Mutating a minibinder against a Bdellovibrio RNA-binding protein

The target was an RNA-binding protein, or possibly one domain of it, from an unclassified Bdellovibrio.

Target sequence: MSEVKPHIVRRTKTIDEVPKSFQGNLPKEQVVEDLKNRIEGLLKMIVEDSNDVGISVVQGERTTVFAVSCQRHNIARILGRKGKTIDAIRTLVTSVTGRYGFRAVVEVPYFEEVKISE

Starting binder: SVVLRFPIRTAADIDAAIRSVRATRRRGTRVSRLDVVIRGRSEAEARRRGLDVNRRLVRGLRRRLGIRVTSAQLAVRVSDPDGSYALLQLTNQ

Structure prediction before any mutation:
Amino acid sequence: MSEVKPHIVRRTKTIDEVPKSFQGNLPKEQVVEDLKNRIEGLLKMIVEDSNDVGISVVQGERTTVFAVSCQRHNIARILGRKGKTIDAIRTLVTSVTGRYGFRAVVEVPYFEEVKISE
Amino acid sequence: SVVLRFPIRTAADIDAAIRSVRATRRRGTRVSRLDVVIRGRSEAEARRRGLDVNRRLVRGLRRRLGIRVTSAQLAVRVSDPDGSYALLQLTNQ
Repeated sequence: MSEVKPHIVRRTKTIDEVPKSFQGNLPKEQVVEDLKNRIEGLLKMIVEDSNDVGISVVQGERTTVFAVSCQRHNIARILGRKGKTIDAIRTLVTSVTGRYGFRAVVEVPYFEEVKISE
Repeated sequence: SVVLRFPIRTAADIDAAIRSVRATRRRGTRVSRLDVVIRGRSEAEARRRGLDVNRRLVRGLRRRLGIRVTSAQLAVRVSDPDGSYALLQLTNQ
């Protein structure tokens, strides 16, 4: 449900409304979900076991993190030679999130084995 | 088979994750891994909370669903400037 806002004061308008992203009315959460799905789709095309790969979203106050989750053997494919594949994805993400006015990063975490406790 | 992904903030989220695994299995789909995100105010807190969630999920999956986790993997990251998080992967192979 959309919020009621007094647009009357701002039609010509204050700088804070004009400098907003071109998509100003689109909710950040929808953009994040759409971008998550698109990054996930690209990564699934890169690896051999597409079911292994996914994106976990971490919402910070200032930074949205797209954290890649996969088994260890898919990490090298996702990084690419000299990290070029993941760097290309990071560049695209920065371009998209800049257009929509928020900061995001893509992380490929280093996982360590931990005890399966009882 | 599928991988299920959950943010976990509270004990209720752990219970909901286990219920989701059960529902997925009742639909005939094997769940091969859980990927969980846990927030913390610091790296140490995120790690501590991540290990606690690991313990509770491993126990809950075994006791309630008969599922034996065979691998648990944890990554703890700092999200500059917003604090820290843990990513936990629990695998049934």

All structures and changes in binding were predicted by a computational model, and none was measured.

Mutant 1. Changing binder tyrosine 85 to glutamine, in strand 4, decreased predicted affinity sharply. The tyrosine had rested on target Val58 and Val65 and hydrogen-bonded to target Glu107, whereas the mutant could not be placed reliably. Glutamine can form hydrogen bonds too, so it probably lacked the ring needed to cover the valines.

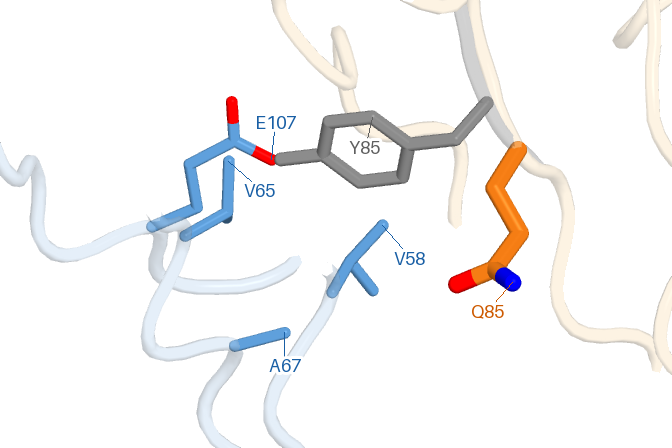
Tyrosine 85 to glutamine near target Val58, Val65 and Glu107, with the old side chain gray, the new one orange and target residues blue. These views use one predicted model apiece and draw its polar contacts as dashes; a bond that most other predictions lack is treated as absent in the text.

Mutant 2. Leucine 51 to methionine in helix 2, with glutamine 73 to valine in strand 3, was inferior by the score. Methionine kept the leucine's contact with target Val114. Valine still met target Phe111 but lost the glutamine's packing and hydrogen bond with target Glu113. Polar contacts elsewhere also shifted, leaving the cause uncertain.

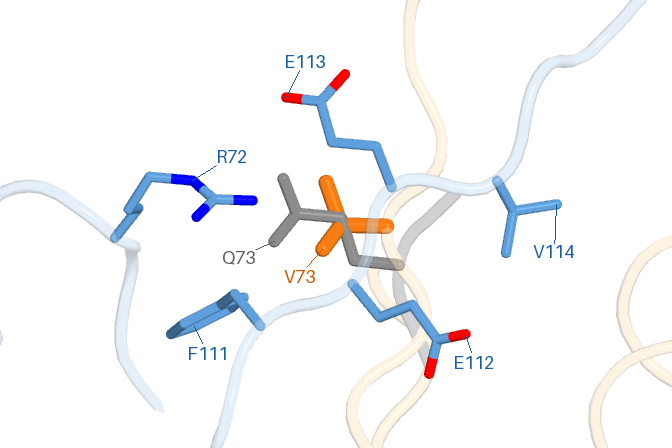
Glutamine 73 to valine beside target Phe111 and Glu113.

Mutant 3. With arginine 33 to lysine in strand 2 and arginine 77 to histidine in strand 3, the design was much less likely to bind, by the model. The arginines had formed salt bridges with target Asp52 and Glu107, respectively, and no dependable complex emerged without them. Lysine offers fewer hydrogen bonds and histidine is shorter and mostly neutral, so either could have been responsible.

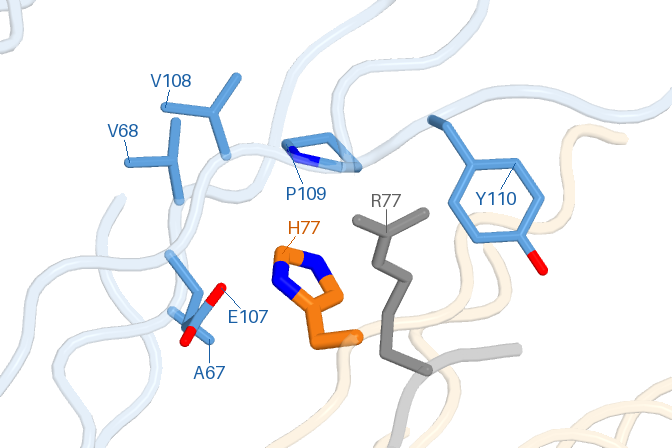
Arginine 77 to histidine near target Glu107 and Pro109.

Mutant 4. The predicted effect of serine 71 to proline in strand 3, plus glutamine 89 to aspartate in strand 4, was strongly negative. Serine had hydrogen-bonded to target Glu113, and glutamine to the backbone of target Cys70 while touching target Phe111. The mutant's placement was uncertain. Proline may have distorted the strand, or aspartate may have put a charge against a nonpolar ring.

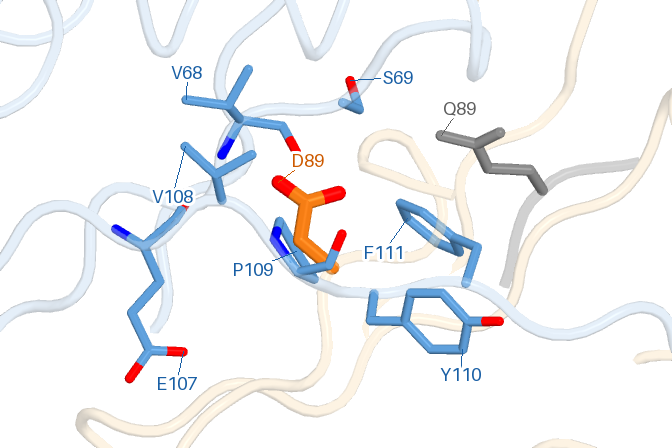
Glutamine 89 to aspartate, overlaid on the earlier design's pose, near target Ser69 and Phe111.

Mutant 5. Valine 37 to isoleucine in strand 2 and arginine 62 to tyrosine in helix 2 left predicted affinity about the same. The larger isoleucine settled against target Ser56 and Val58, which valine had only grazed. Tyrosine gave up the arginine's salt bridge to target Glu118. The changes may have offset each other, or both mattered little.

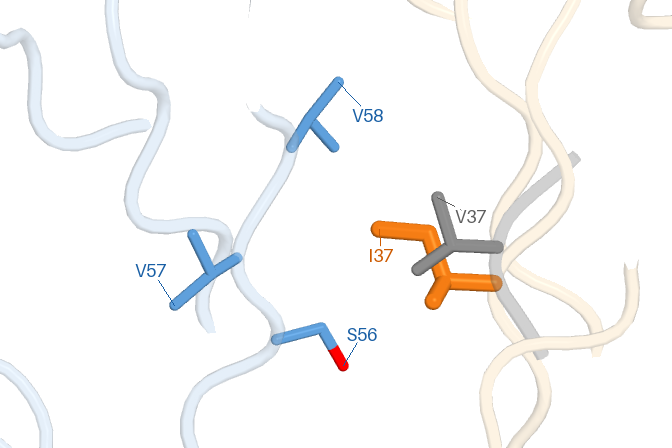
Valine 37 to isoleucine beside target Ser56, Val57 and Val58.

Mutant 6. Predicted affinity increased with valine 37 to leucine and glycine 83 to aspartate, the latter in strand 4. Leucine reached target Val58, a natural nonpolar partner. Aspartate brushed target residues 59 to 61, where glycine had made no lasting contact, and binder Asp80 gained hydrogen bonds to target Arg62 and Thr63. Neither mutation could be credited alone, and both were carried forward in the best design so far.

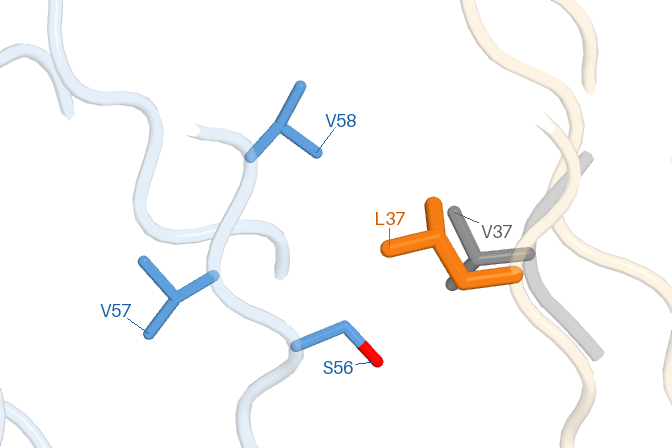
Valine 37 to leucine beside target Ser56, Val57 and Val58.

Mutant 7. Valine 69 to asparagine in a loop, together with leucine 87 to proline in strand 4, was far inferior by the score. The original residues had made hydrophobic contacts with target Ile116 and Phe111, respectively, and the model found no convincing arrangement for the mutant. Asparagine is polar and proline lacks the backbone NH used in strand pairing, so both were plausible causes.

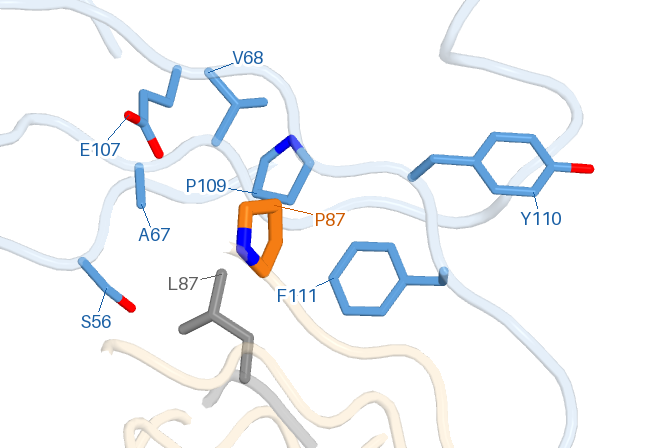
Leucine 87 to proline, overlaid on the earlier design's pose, near target Pro109 and Phe111.

Mutant 8. Alanine 75 to lysine, in strand 3, had a large negative predicted effect. Lysine retained the contact with target Phe111 and added a hydrogen bond to the backbone of target Tyr110. However, binder Ser71 lost its bond to target Glu113, and binder Tyr85 its contact with target Ala67. A long, charged side chain probably fitted poorly here, despite its extra bond.

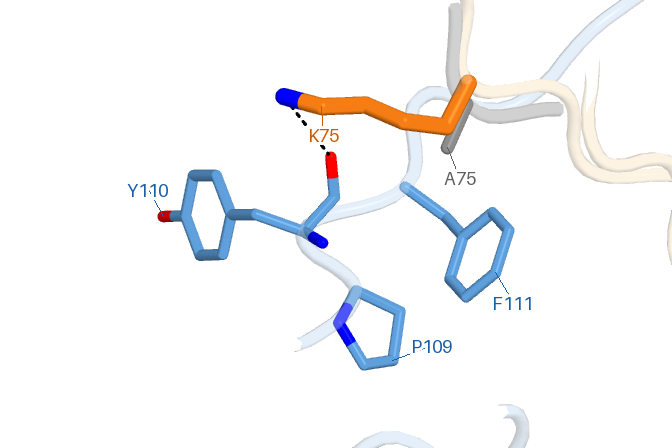
Alanine 75 to lysine beside target Pro109, Tyr110 and Phe111.

Mutant 9. Serine 79 to asparagine, in strand 3, made the design more likely to bind, by the model. Serine had scarcely reached target Val58 and Val65. The longer asparagine lay against that Val65 and hydrogen-bonded to the backbone of target Thr63, which may explain the gain, although binder Tyr85 lost its bond to target Glu107. This became the best design so far.

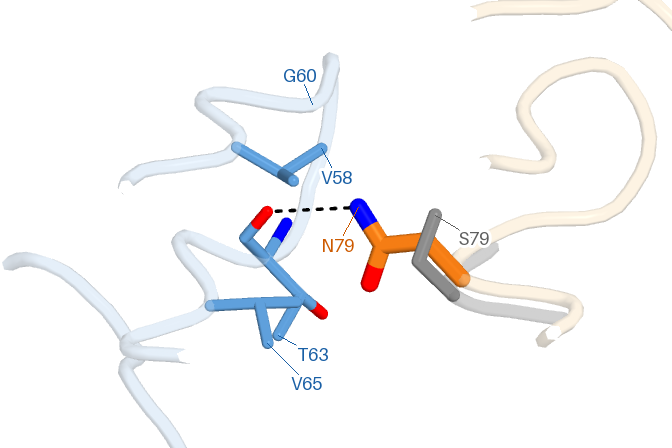
Serine 79 to asparagine near target Thr63 and Val65.

Mutant 10. Arginine 55 to phenylalanine in helix 2 and aspartate 80 to tryptophan in strand 3 decreased predicted affinity. Phenylalanine leaned on target Ser117, which arginine had hardly touched. Tryptophan made no stable contact, abandoning the aspartate's hydrogen bonds to target Arg62 and Thr63. That turn of the target may suit a small polar partner, though neither mutation was tested alone.

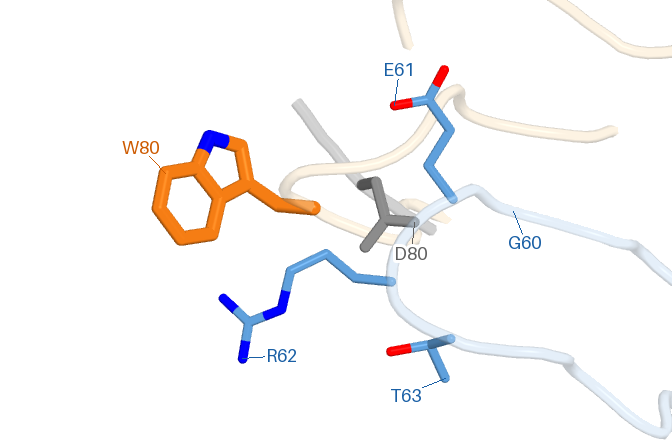
Aspartate 80 to tryptophan near target Arg62 and Thr63.

Mutant 11. After leucine 37 to aspartate, in strand 2, the design was far less likely to bind, by the model. Leucine had covered target Val58, and the mutant had no trustworthy bound position. Since valine, isoleucine and leucine had all been accommodated, burying a charge against this nonpolar spot was the likely problem.

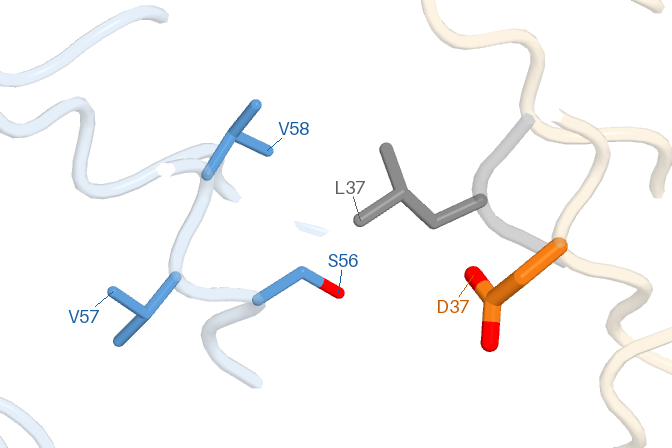
Leucine 37 to aspartate beside target Ser56, Val57 and Val58.

Mutant 12. Arginine 33 to histidine and arginine 39 to serine, both in strand 2, lowered predicted affinity greatly. Histidine touched target Asp52 and hydrogen-bonded to target Gln71, but lost the salt bridge to that aspartate. The short serine lost the packing on target Val58 and the bond to the backbone of target Gln59. As in mutant 3, a second mutation obscured the cost of replacing binder Arg33.

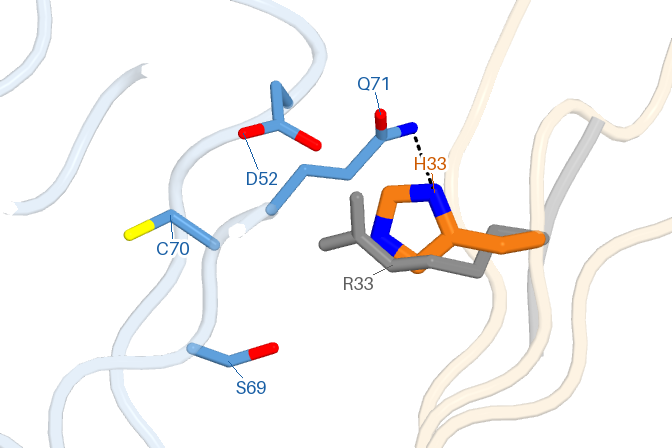
Arginine 33 to histidine near target Asp52 and Gln71.

Mutant 13. Arginine 62 to tyrosine in helix 2, now with glutamine 89 to methionine in strand 4, was superior by the score. Tyrosine again gave up the salt bridge to target Glu118. Methionine traded a hydrogen bond to the backbone of target Cys70 for packing across target Ser69, Cys70 and Phe111. That broader fit was a plausible source of the gain, but it was not isolated. Both mutations entered the best design so far.

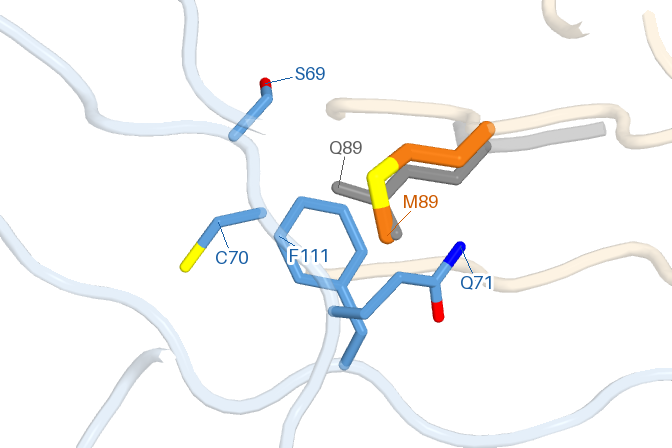
Glutamine 89 to methionine beside target Ser69, Cys70 and Phe111.

Mutant 14. The predicted effect was neutral for serine 1 to histidine, at the N-terminus, with leucine 87 to isoleucine in strand 4. Histidine, like serine, only skimmed target Asn51, and isoleucine preserved the contact with target Phe111. Either hydrophobic shape apparently served, and the mutations were not kept.

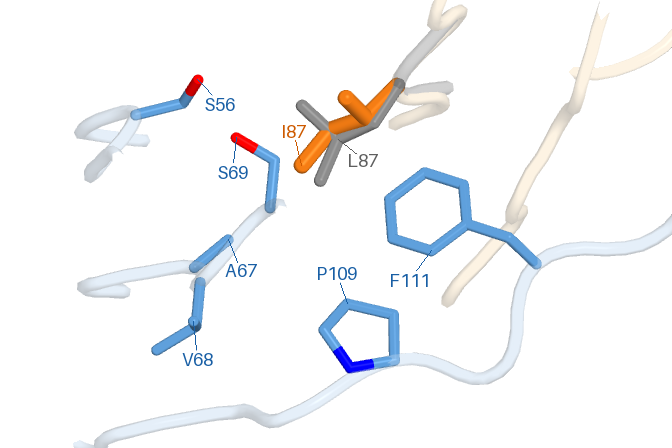
Leucine 87 to isoleucine near target Pro109 and Phe111.

Mutant 15. Arginine 9 to serine in a loop and asparagine 79 to alanine in strand 3 were about level with the best design so far, by the score. Position 9 stayed clear of the target. Alanine lost the bond to target Thr63 and most contact with target Val65, while neighboring binder Asp80 gained contacts with target Glu61 and Thr63, perhaps compensating. Asparagine was retained but did not appear essential.

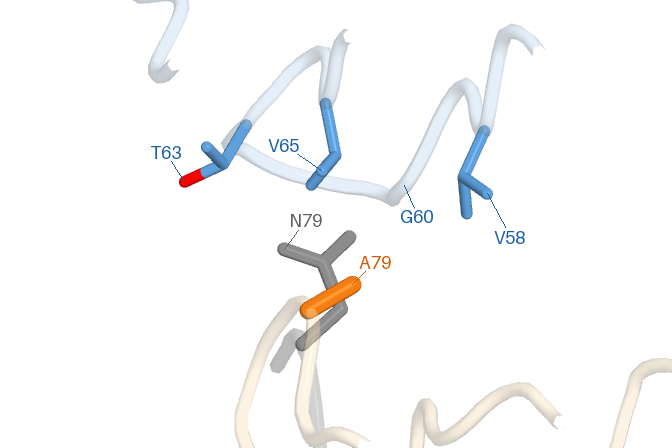
Asparagine 79 to alanine near target Thr63 and Val65.

Mutant 16. Threonine 70 to phenylalanine in strand 3, with tyrosine 85 to histidine in strand 4, had a negative predicted effect. Position 70 remained only loosely in touch with target Ile116. Histidine kept the contact with target Val58 but lost those with target Val65, Ala67 and Glu107. Alongside mutant 1, this suggested that position 85 needed a large ring.

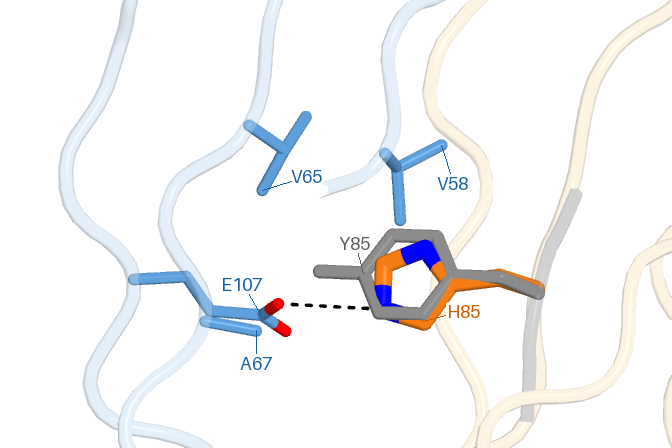
Tyrosine 85 to histidine near target Val58, Val65, Ala67 and Glu107.

Mutant 17. Arginine 55 to serine, in helix 2, left the design about as likely to bind, by the model, and was not adopted. Arginine had lain against target Glu118, which serine hardly reached, and binder Tyr85 lost its hydrogen bond to target Glu107. Neither contact seemed to contribute much.

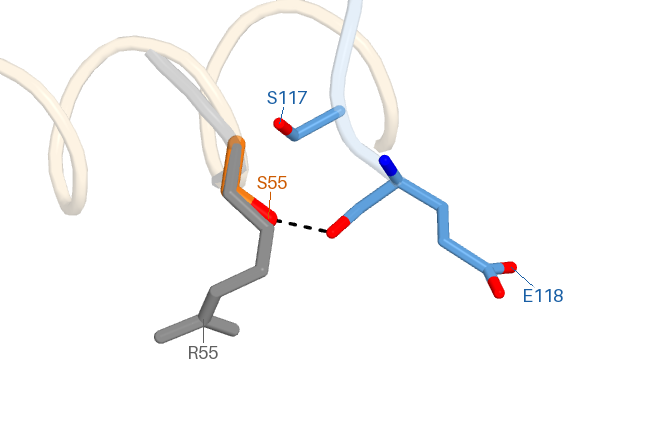
Arginine 55 to serine near target Ser117 and Glu118.

Mutant 18. Predicted affinity was essentially unchanged by arginine 5 to lysine in strand 1. Arginine had touched target Gly54 and bonded to the backbone of target Val53, close to the like charge of target Lys44. Lysine instead bonded to the backbone of target Ile55 and formed a salt bridge with target Glu40, but approached target Lys36. One mix of attraction and repulsion apparently replaced another, and arginine stayed.

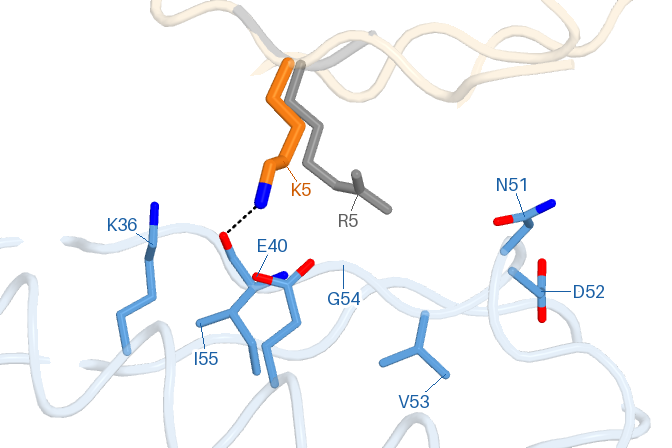
Arginine 5 to lysine near target Lys36, Glu40, Val53 and Ile55.

The best design overall was mutant 13, which carried leucine 37, tyrosine 62, asparagine 79, aspartate 83 and methionine 89. It had a confidently modelled interface and was far superior to the starting binder by the score.

Final binder: SVVLRFPIRTAADIDAAIRSVRATRRRGTRVSRLDVLIRGRSEAEARRRGLDVNRRLVRGLYRRLGIRVTSAQLAVRVNDPDDSYALLMLTNQ

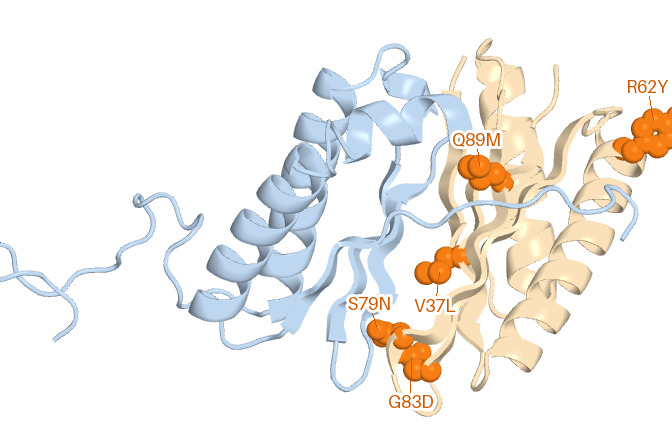
The final complex, with the target pale blue, the binder pale orange and the mutated side chains as orange spheres.

For this target, the predictions favored hydrophobic coverage of two patches. Around target Val58 and Val65, they preferred an aliphatic residue at binder position 37 and tyrosine at 85, whose ring seemed more important than its hydrogen bond. Around target Phe111, the favored designs had a small residue at 75, leucine or isoleucine at 87 and methionine at 89. Binder Ala72 and Leu74 also paired their backbones with target Val114 and Glu112, while binder Leu51, Val58 and Val69 covered target Val114 and Ile116.

Among polar residues, the predictions supported keeping binder Arg33 opposite target Asp52, Arg77 opposite target Glu107, Arg39 over target Val58, Gln73 beside target Glu113 and Asp80 near target Arg62, though each was replaced only in a double mutant. At binder position 79, asparagine was preferred to serine, and alanine was tolerated. Binder positions 1, 5, 9, 55 and 62 accepted the substitutions tried.

The model disfavored aspartate at binder position 37, lysine at 75, smaller polar residues at 85 and, less certainly, proline in the interface strands. An added hydrogen bond or salt bridge was not enough by itself to raise predicted affinity.